# Shaping a nanobody against a TfoX N-terminal domain

The nanobody covered a patch of strands and loops on a TfoX N-terminal domain-containing protein from Maricaulaceae. On this surface, methionines and aromatic side chains lay among positively charged residues.

Target sequence: MAYDPDLVDRMEAALVALGQRPERRRMFGGIALMIGGNMSFGTSRDELHVRVGPDQYVAALAKPGAREMDLTGRVMTGWVTVDGPSDLDDEALSAWAKMTTDFVTTLPVK

Starting nanobody: QVQLVESGGGLVQPGRSLRLSCAASGYIYSDKPKAWYRQAPGKQRELVASIILDDEINYADSVKGRFTISRDNGKNTVYLQMNSLKPEDTAVYYCNVDLKEYWGQGTQVTVSS

Predicted complex (target, then binder):
Amino acid sequence: MAYDPDLVDRMEAALVALGQRPERRRMFGGIALMIGGNMSFGTSRDELHVRVGPDQYVAALAKPGAREMDLTGRVMTGWVTVDGPSDLDDEALSAWAKMTTDFVTTLPVK
Amino acid sequence: QVQLVESGGGLVQPGRSLRLSCAASGYIYSDKPKAWYRQAPGKQRELVASIILDDEINYADSVKGRFTISRDNGKNTVYLQMNSLKPEDTAVYYCNVDLKEYWGQGTQVTVSS
């Protein structure tokens, strides 16, 4: 499956800058970054999939480029998809990293 | 090469139960998303139930309270317990792993007098 390795490096760096120790995991036909065994965000093809949780969901959908994630054929509440993520500047990517970190660090470590 | 093999389908009377199993062979991480879909004659394939990661379980409205998705990570297997079966549950049921990446060939479930 196709993904942009440079984007994965940038995603990892953004999480590390937030004090996290992400682990790479093959998922969704691409690469996801795991925090304490929980997926935070990942990329596949030309998409970024971000786990933001139910409390941040409406706000996340309002951000530029965000849309509902429906990879199951059904909308996944608490997840958003961003098209063309390699074009995000570092500030925008870090904002997504912050958002997913804020949710995922509330989950039990696995 | 990953293969998914469904089992447990068949013909049953309304009100009865079936348990579908889907065993994965090949190399799959145990925490990959797992789902069951179904396709009735003349209809499009629809999501029945999914487990996304360890903690996000979803059901189609038409099966909530009757169907339960579960998994056994040690056996690399996902299950669908189908209780209180109705004629409208008649379909080919497909196992899916990793969000549309891997599909089984399907197992027929027929609910009829």

Numbering runs sequentially along each chain, without an antibody scheme. Of the nanobody's binding loops, CDR1 initially lay by target Arg25 and Arg26, CDR2 by Arg51 and Trp79, and CDR3 by Met27, Phe28 and Leu71. All structures and binding outcomes were computed, and none was tested experimentally.

## 1. D98Y/K100S

D98Y/K100S, in CDR3, ranked lower than the starting design, which remained the running best. Binder Asp98 had contacted target Met27 and hydrogen-bonded to the Phe28 backbone, while binder Lys100 had grazed target Leu71. The mutant could not be placed reliably, leaving its contacts unknown.

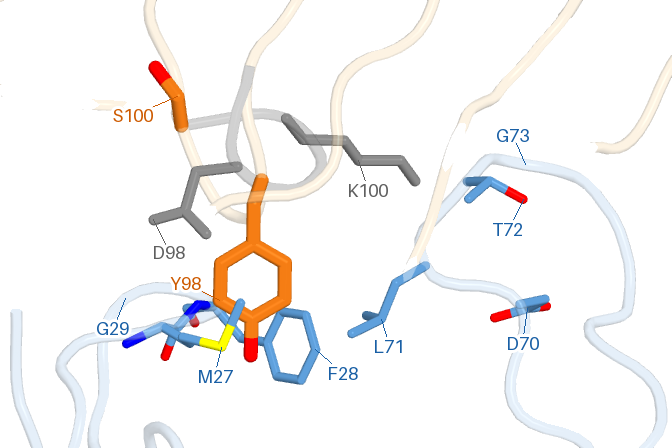
D98Y/K100S overlaid on the earlier pose, with old side chains gray, new ones orange and target residues, including Met27, Phe28 and Leu71, blue. Each close-up shows one of several predicted models, with close polar atoms joined by dashes; the text counts only contacts that most of the models share.

## 2. D98N

D98N was predicted to destabilize the complex. Asparagine kept the size of aspartate beside target Met27 and Phe28 but removed its charge. That charge may have mattered in this background, although no dependable pose emerged to show how.

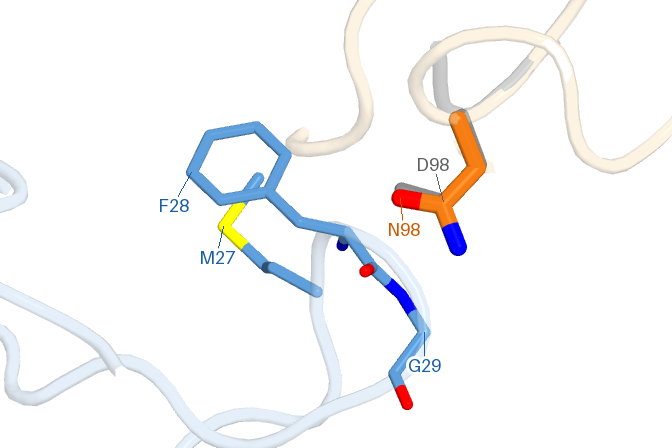
D98N overlaid on the earlier pose, beside target Met27, Phe28 and Gly29.

## 3. K32Q/L99G

K32Q/L99G scored about level with the running best and was not kept. In CDR1, Gln32 traded a hydrogen bond to the target Arg26 backbone for contact with Met27. In CDR3, Gly99 lost most of leucine's packing against target Phe28 and Leu71. Binder Asp55 also lost its salt bridge to target Arg51, but new contacts from binder Pro33 and Asp98 may have compensated.

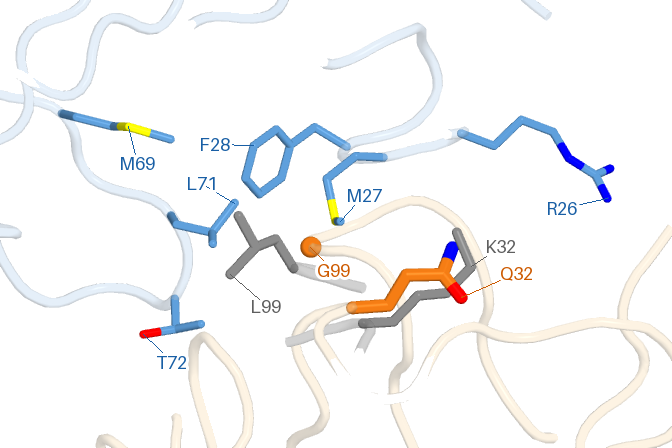
K32Q/L99G near target Arg26, Met27, Phe28 and Leu71.

## 4. K100I

K100I was expected to hurt binding. It put a branched hydrophobic side chain in place of a charged one, and the resulting pose was uncertain. Lysine's faint contact with target Leu71 did not explain the loss.

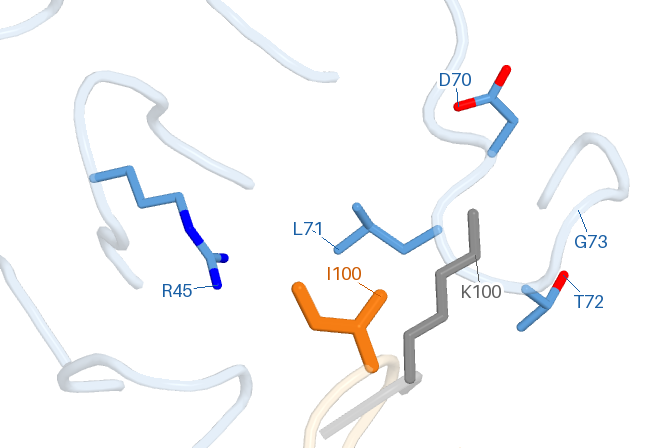
K100I overlaid on the earlier pose, near target Asp70, Leu71 and Thr72.

## 5. P33D/E56K

P33D/E56K scored below the running best. Pro33 in CDR1 had rested against target Phe28, while Glu56 in CDR2 had formed a salt bridge with target Arg51 and a hydrogen bond with Trp79. Lysine might have repelled that arginine, but the mutant gave no trustworthy pose.

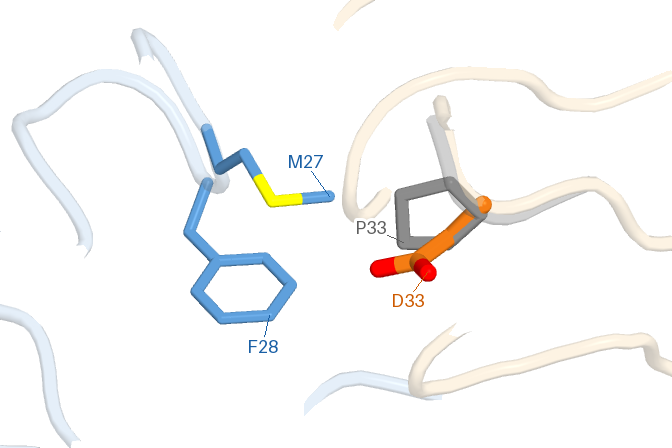
P33D from the double mutant, overlaid on the earlier pose by target Met27 and Phe28.

## 6. P33D

P33D alone ranked lower than the running best. Its placement was unresolved, but exchanging a rigid, nonpolar ring for a carboxylate plausibly disturbed the loop or put an unfavorable charge beside target Phe28.

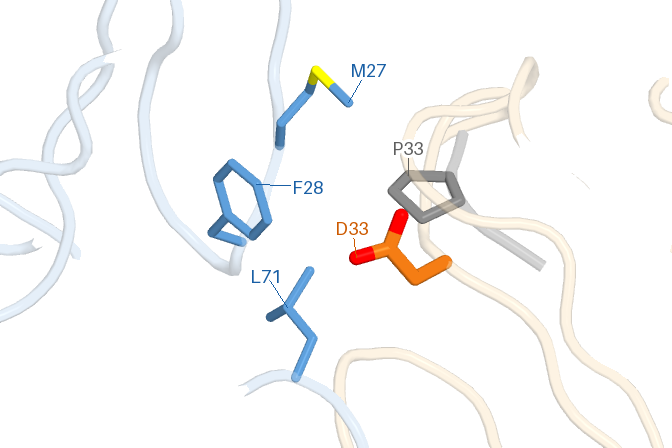
P33D near target Met27, Phe28 and Leu71.

## 7. L53Y/K100L

The L53Y/K100L mutant was expected to be a weaker binder. Leu53 in CDR2 had nestled against target Met27, Met39 and Trp79. Without a reliable pose, the added bulk there could not be separated from the loss of charge at binder position 100.

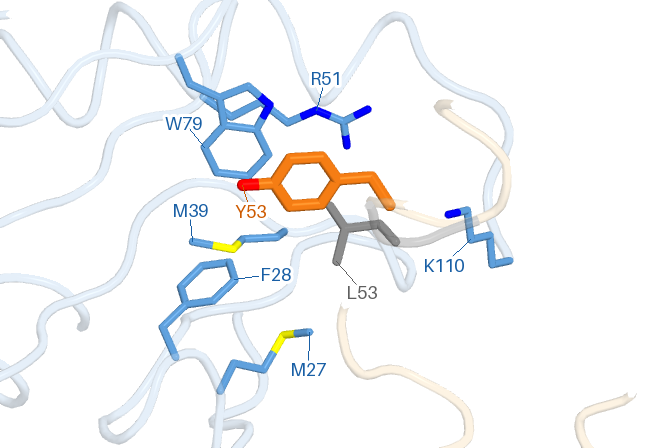
L53Y from the double mutant, overlaid on the earlier pose by target Met27, Met39 and Trp79.

## 8. N58W/L99F

N58W/L99F was predicted to stabilize the complex and became the running best. In CDR2, Asn58 had lacked a steady partner, whereas Trp58 lay against target Arg74. Binder Phe99 kept leucine's contacts with target Phe28 and Leu71 and added Met27, Met69, Thr72 and Met76, although binder Pro33 lost touch with Phe28. Aromatic rings suit both arginine and methionine neighbors, so either substitution could have contributed.

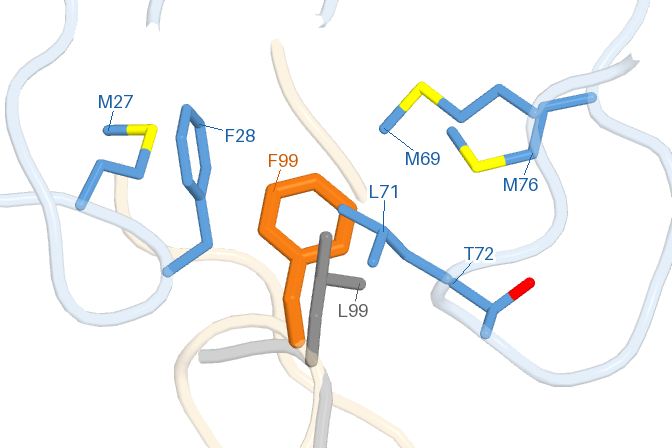
L99F among target Met27, Phe28, Met69, Leu71, Thr72 and Met76.

## 9. L53Y

L53Y scored below the new running best. Leucine had touched target Met39 and Trp79, but tyrosine retained only Trp79, and binder Lys100 lost contact with target Thr72. The larger ring apparently fitted poorly in this background.

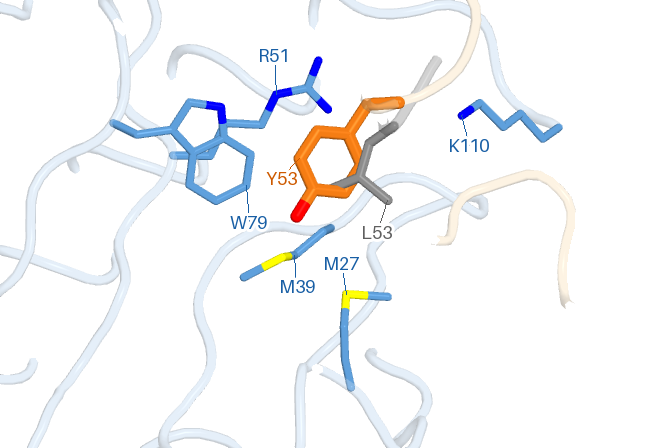
L53Y near target Met39, Arg51 and Trp79.

## 10. L53D/F99G

L53D/F99G ranked far lower than the running best. It introduced a charge where leucine had met target Met39 and Trp79, and removed the ring lying against target Met27 and Phe28. Lost hydrophobic packing was a likely cause, although the mutant's pose remained uncertain.

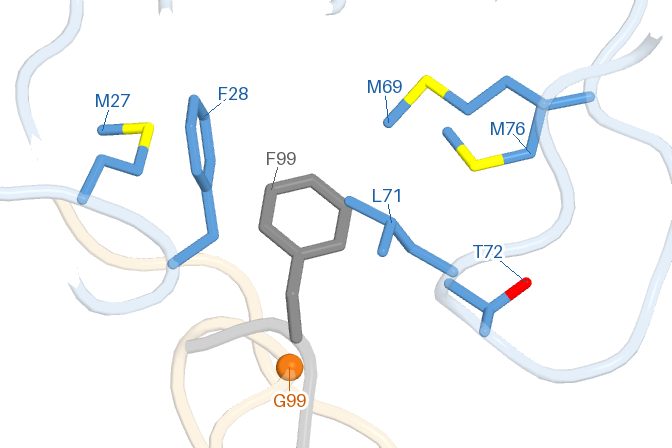
F99G overlaid on the earlier pose, near target Met27, Phe28 and Leu71.

## 11. S50D/D54E

S50D/D54E, in CDR2, was expected to help and was carried forward. Binder Ser50 had only brushed target Arg74, whereas Asp50 formed a salt bridge with it. Binder Glu54 kept just a glancing contact in place of aspartate's salt bridge to target Lys110, and binder Leu53 lost target Met39. The new charge pair seemed the likelier source of the gain, but neither substitution was tested alone.

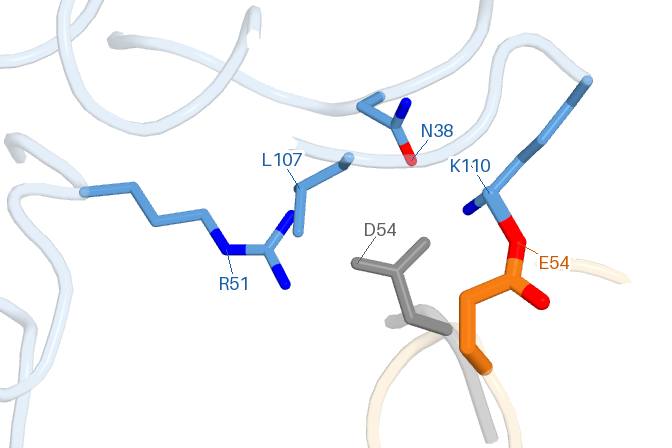
D54E near target Asn38, Arg51, Leu107 and Lys110.

## 12. D50L/D98Y

D50L/D98Y was predicted to destabilize the complex severely. Leucine could not maintain the salt bridge to target Arg74, and tyrosine may have crowded the target backbone at Phe28. No credible pose was available to distinguish these effects.

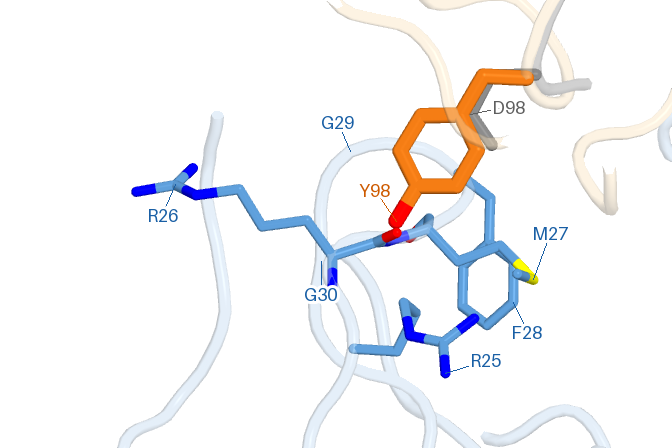
D98Y overlaid on the earlier pose, beside target Arg26, Met27, Phe28 and Gly29.

## 13. K32D

K32D scored far above the running best and replaced it. Lysine had hydrogen-bonded to the backbone of target Arg26, whereas aspartate formed salt bridges with Arg25 and Arg26. Binder Tyr27 and Tyr29 also gained contacts with Arg26, while CDR3 lost some packing. This single substitution probably turned electrostatic repulsion into attraction.

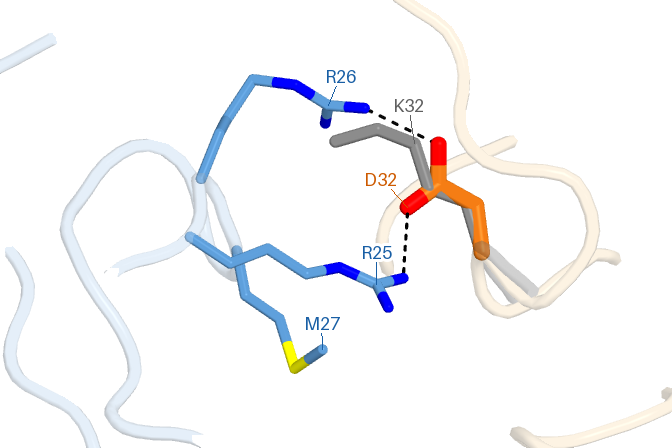
K32D beside target Arg25, Arg26 and Met27.

## 14. Y29W/D31L

With Y29W/D31L in CDR1, the nanobody was expected to be a much weaker binder. Trp29 kept tyrosine's contact with target Arg25 but exchanged Arg26 for Met27 and Met34. Binder Leu31 merely skimmed the surface, and both it and Asp32 lacked the former salt bridges to target Arg25. The added hydrophobic contact apparently could not replace that charge pairing.

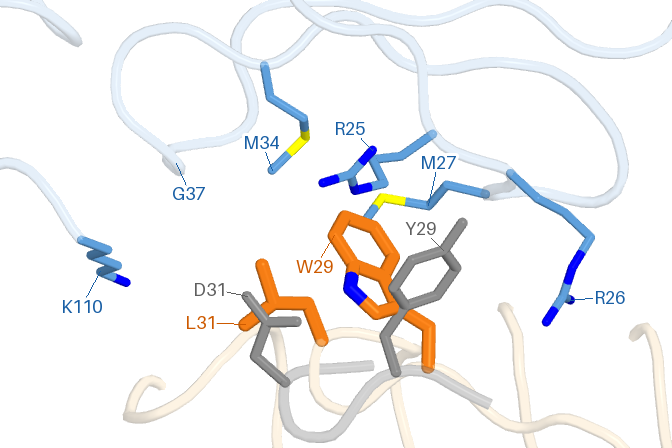
Y29W/D31L near target Arg25, Arg26, Met27 and Met34.

## 15. D32N/F99Q

D32N/F99Q scored far below the running best. Binder Asn32 made a hydrogen bond to the target Arg26 backbone in place of the salt bridges to Arg25 and Arg26. Binder Gln99 still touched target Phe28, Leu71 and Thr72 but lost Met27, Met69 and Trp79. Both lost charge and reduced packing may have contributed.

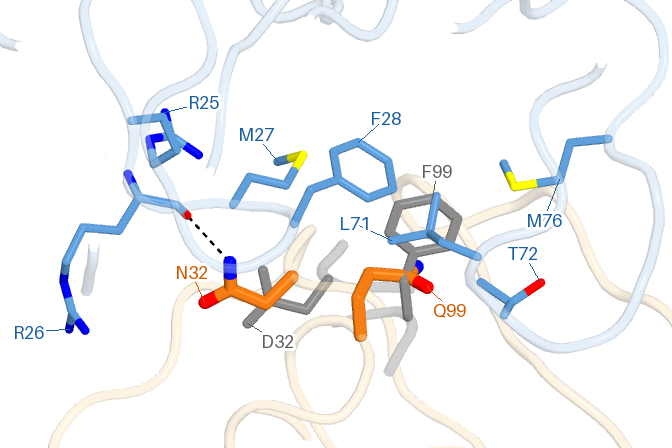
D32N/F99Q near target Arg25, Arg26, Phe28 and Leu71.

## 16. L53Y/D98N

L53Y/D98N ranked higher and became the running best. Tyr53 preserved leucine's contacts with target Met39, Arg51 and Trp79. Asn98 gave up a salt bridge to target Arg26 and a hydrogen bond to Gly29, but bonded to the Arg26 backbone and paired its own backbone with that of Phe28. Binder Leu47, Phe99 and Lys100 gained contacts, while Tyr27 and Tyr29 lost theirs with target Arg26.

Each substitution had ranked lower alone in an earlier design. Their value therefore seemed to depend on each other or on the intervening changes.

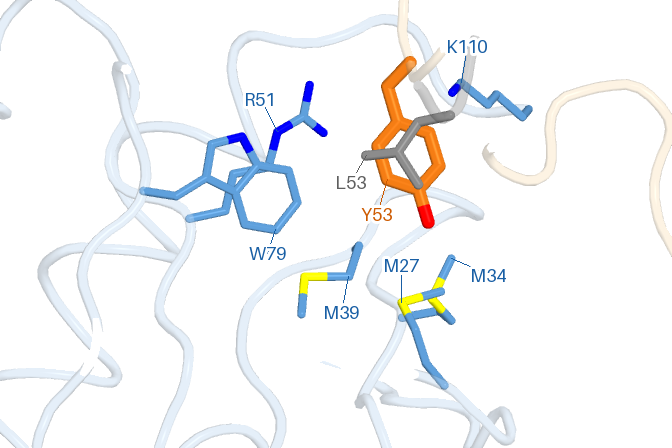
L53Y from the double mutant, near target Met39, Arg51 and Trp79.

## What the target wanted from a binder

The best design overall carried K32D/S50D/L53Y/D54E/N58W/D98N/L99F. It ranked far higher than the start, and its interface was predicted with confidence.

Final nanobody: QVQLVESGGGLVQPGRSLRLSCAASGYIYSDDPKAWYRQAPGKQRELVADIIYEDEIWYADSVKGRFTISRDNGKNTVYLQMNSLKPEDTAVYYCNVNFKEYWGQGTQVTVSS

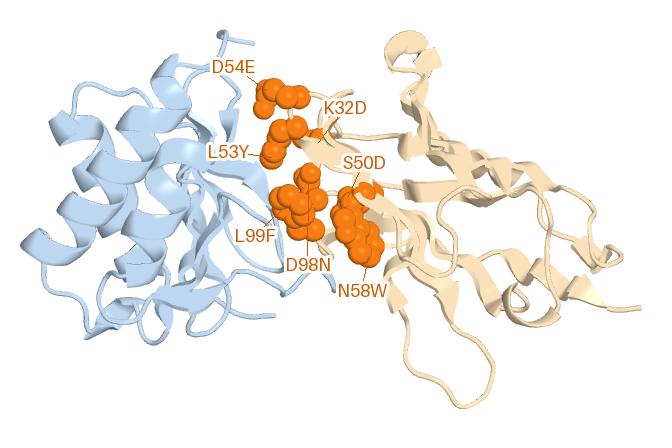
The final complex, with the target pale blue, the binder pale orange and side chains that differ from the start as orange spheres.

The predictions favored acidic side chains facing the target's basic residues. The clearest case was binder Asp32, paired with target Arg25. In the final model, binder Asp50 and Glu56 also paired with target Arg74, and binder Asp31 and Glu54 with target Lys110.

Aromatic packing accompanied these charges. Binder Phe99 lay among target Met27, Phe28, Met76 and Trp79, binder Trp58 against target Arg74, and framework Tyr37 against target Thr72. Binder position 53 suited leucine or tyrosine, and position 98 aspartate or asparagine hydrogen-bonded to the target backbone, although tyrosine and asparagine were favored only when introduced together.

The predictions disfavored lysine in place of aspartate at binder position 32, aspartate at 33 and isoleucine at 100. Combinations that put tyrosine at 98, replaced the acid at 31 or 50 with leucine, or removed the Phe99 ring were also expected to weaken binding.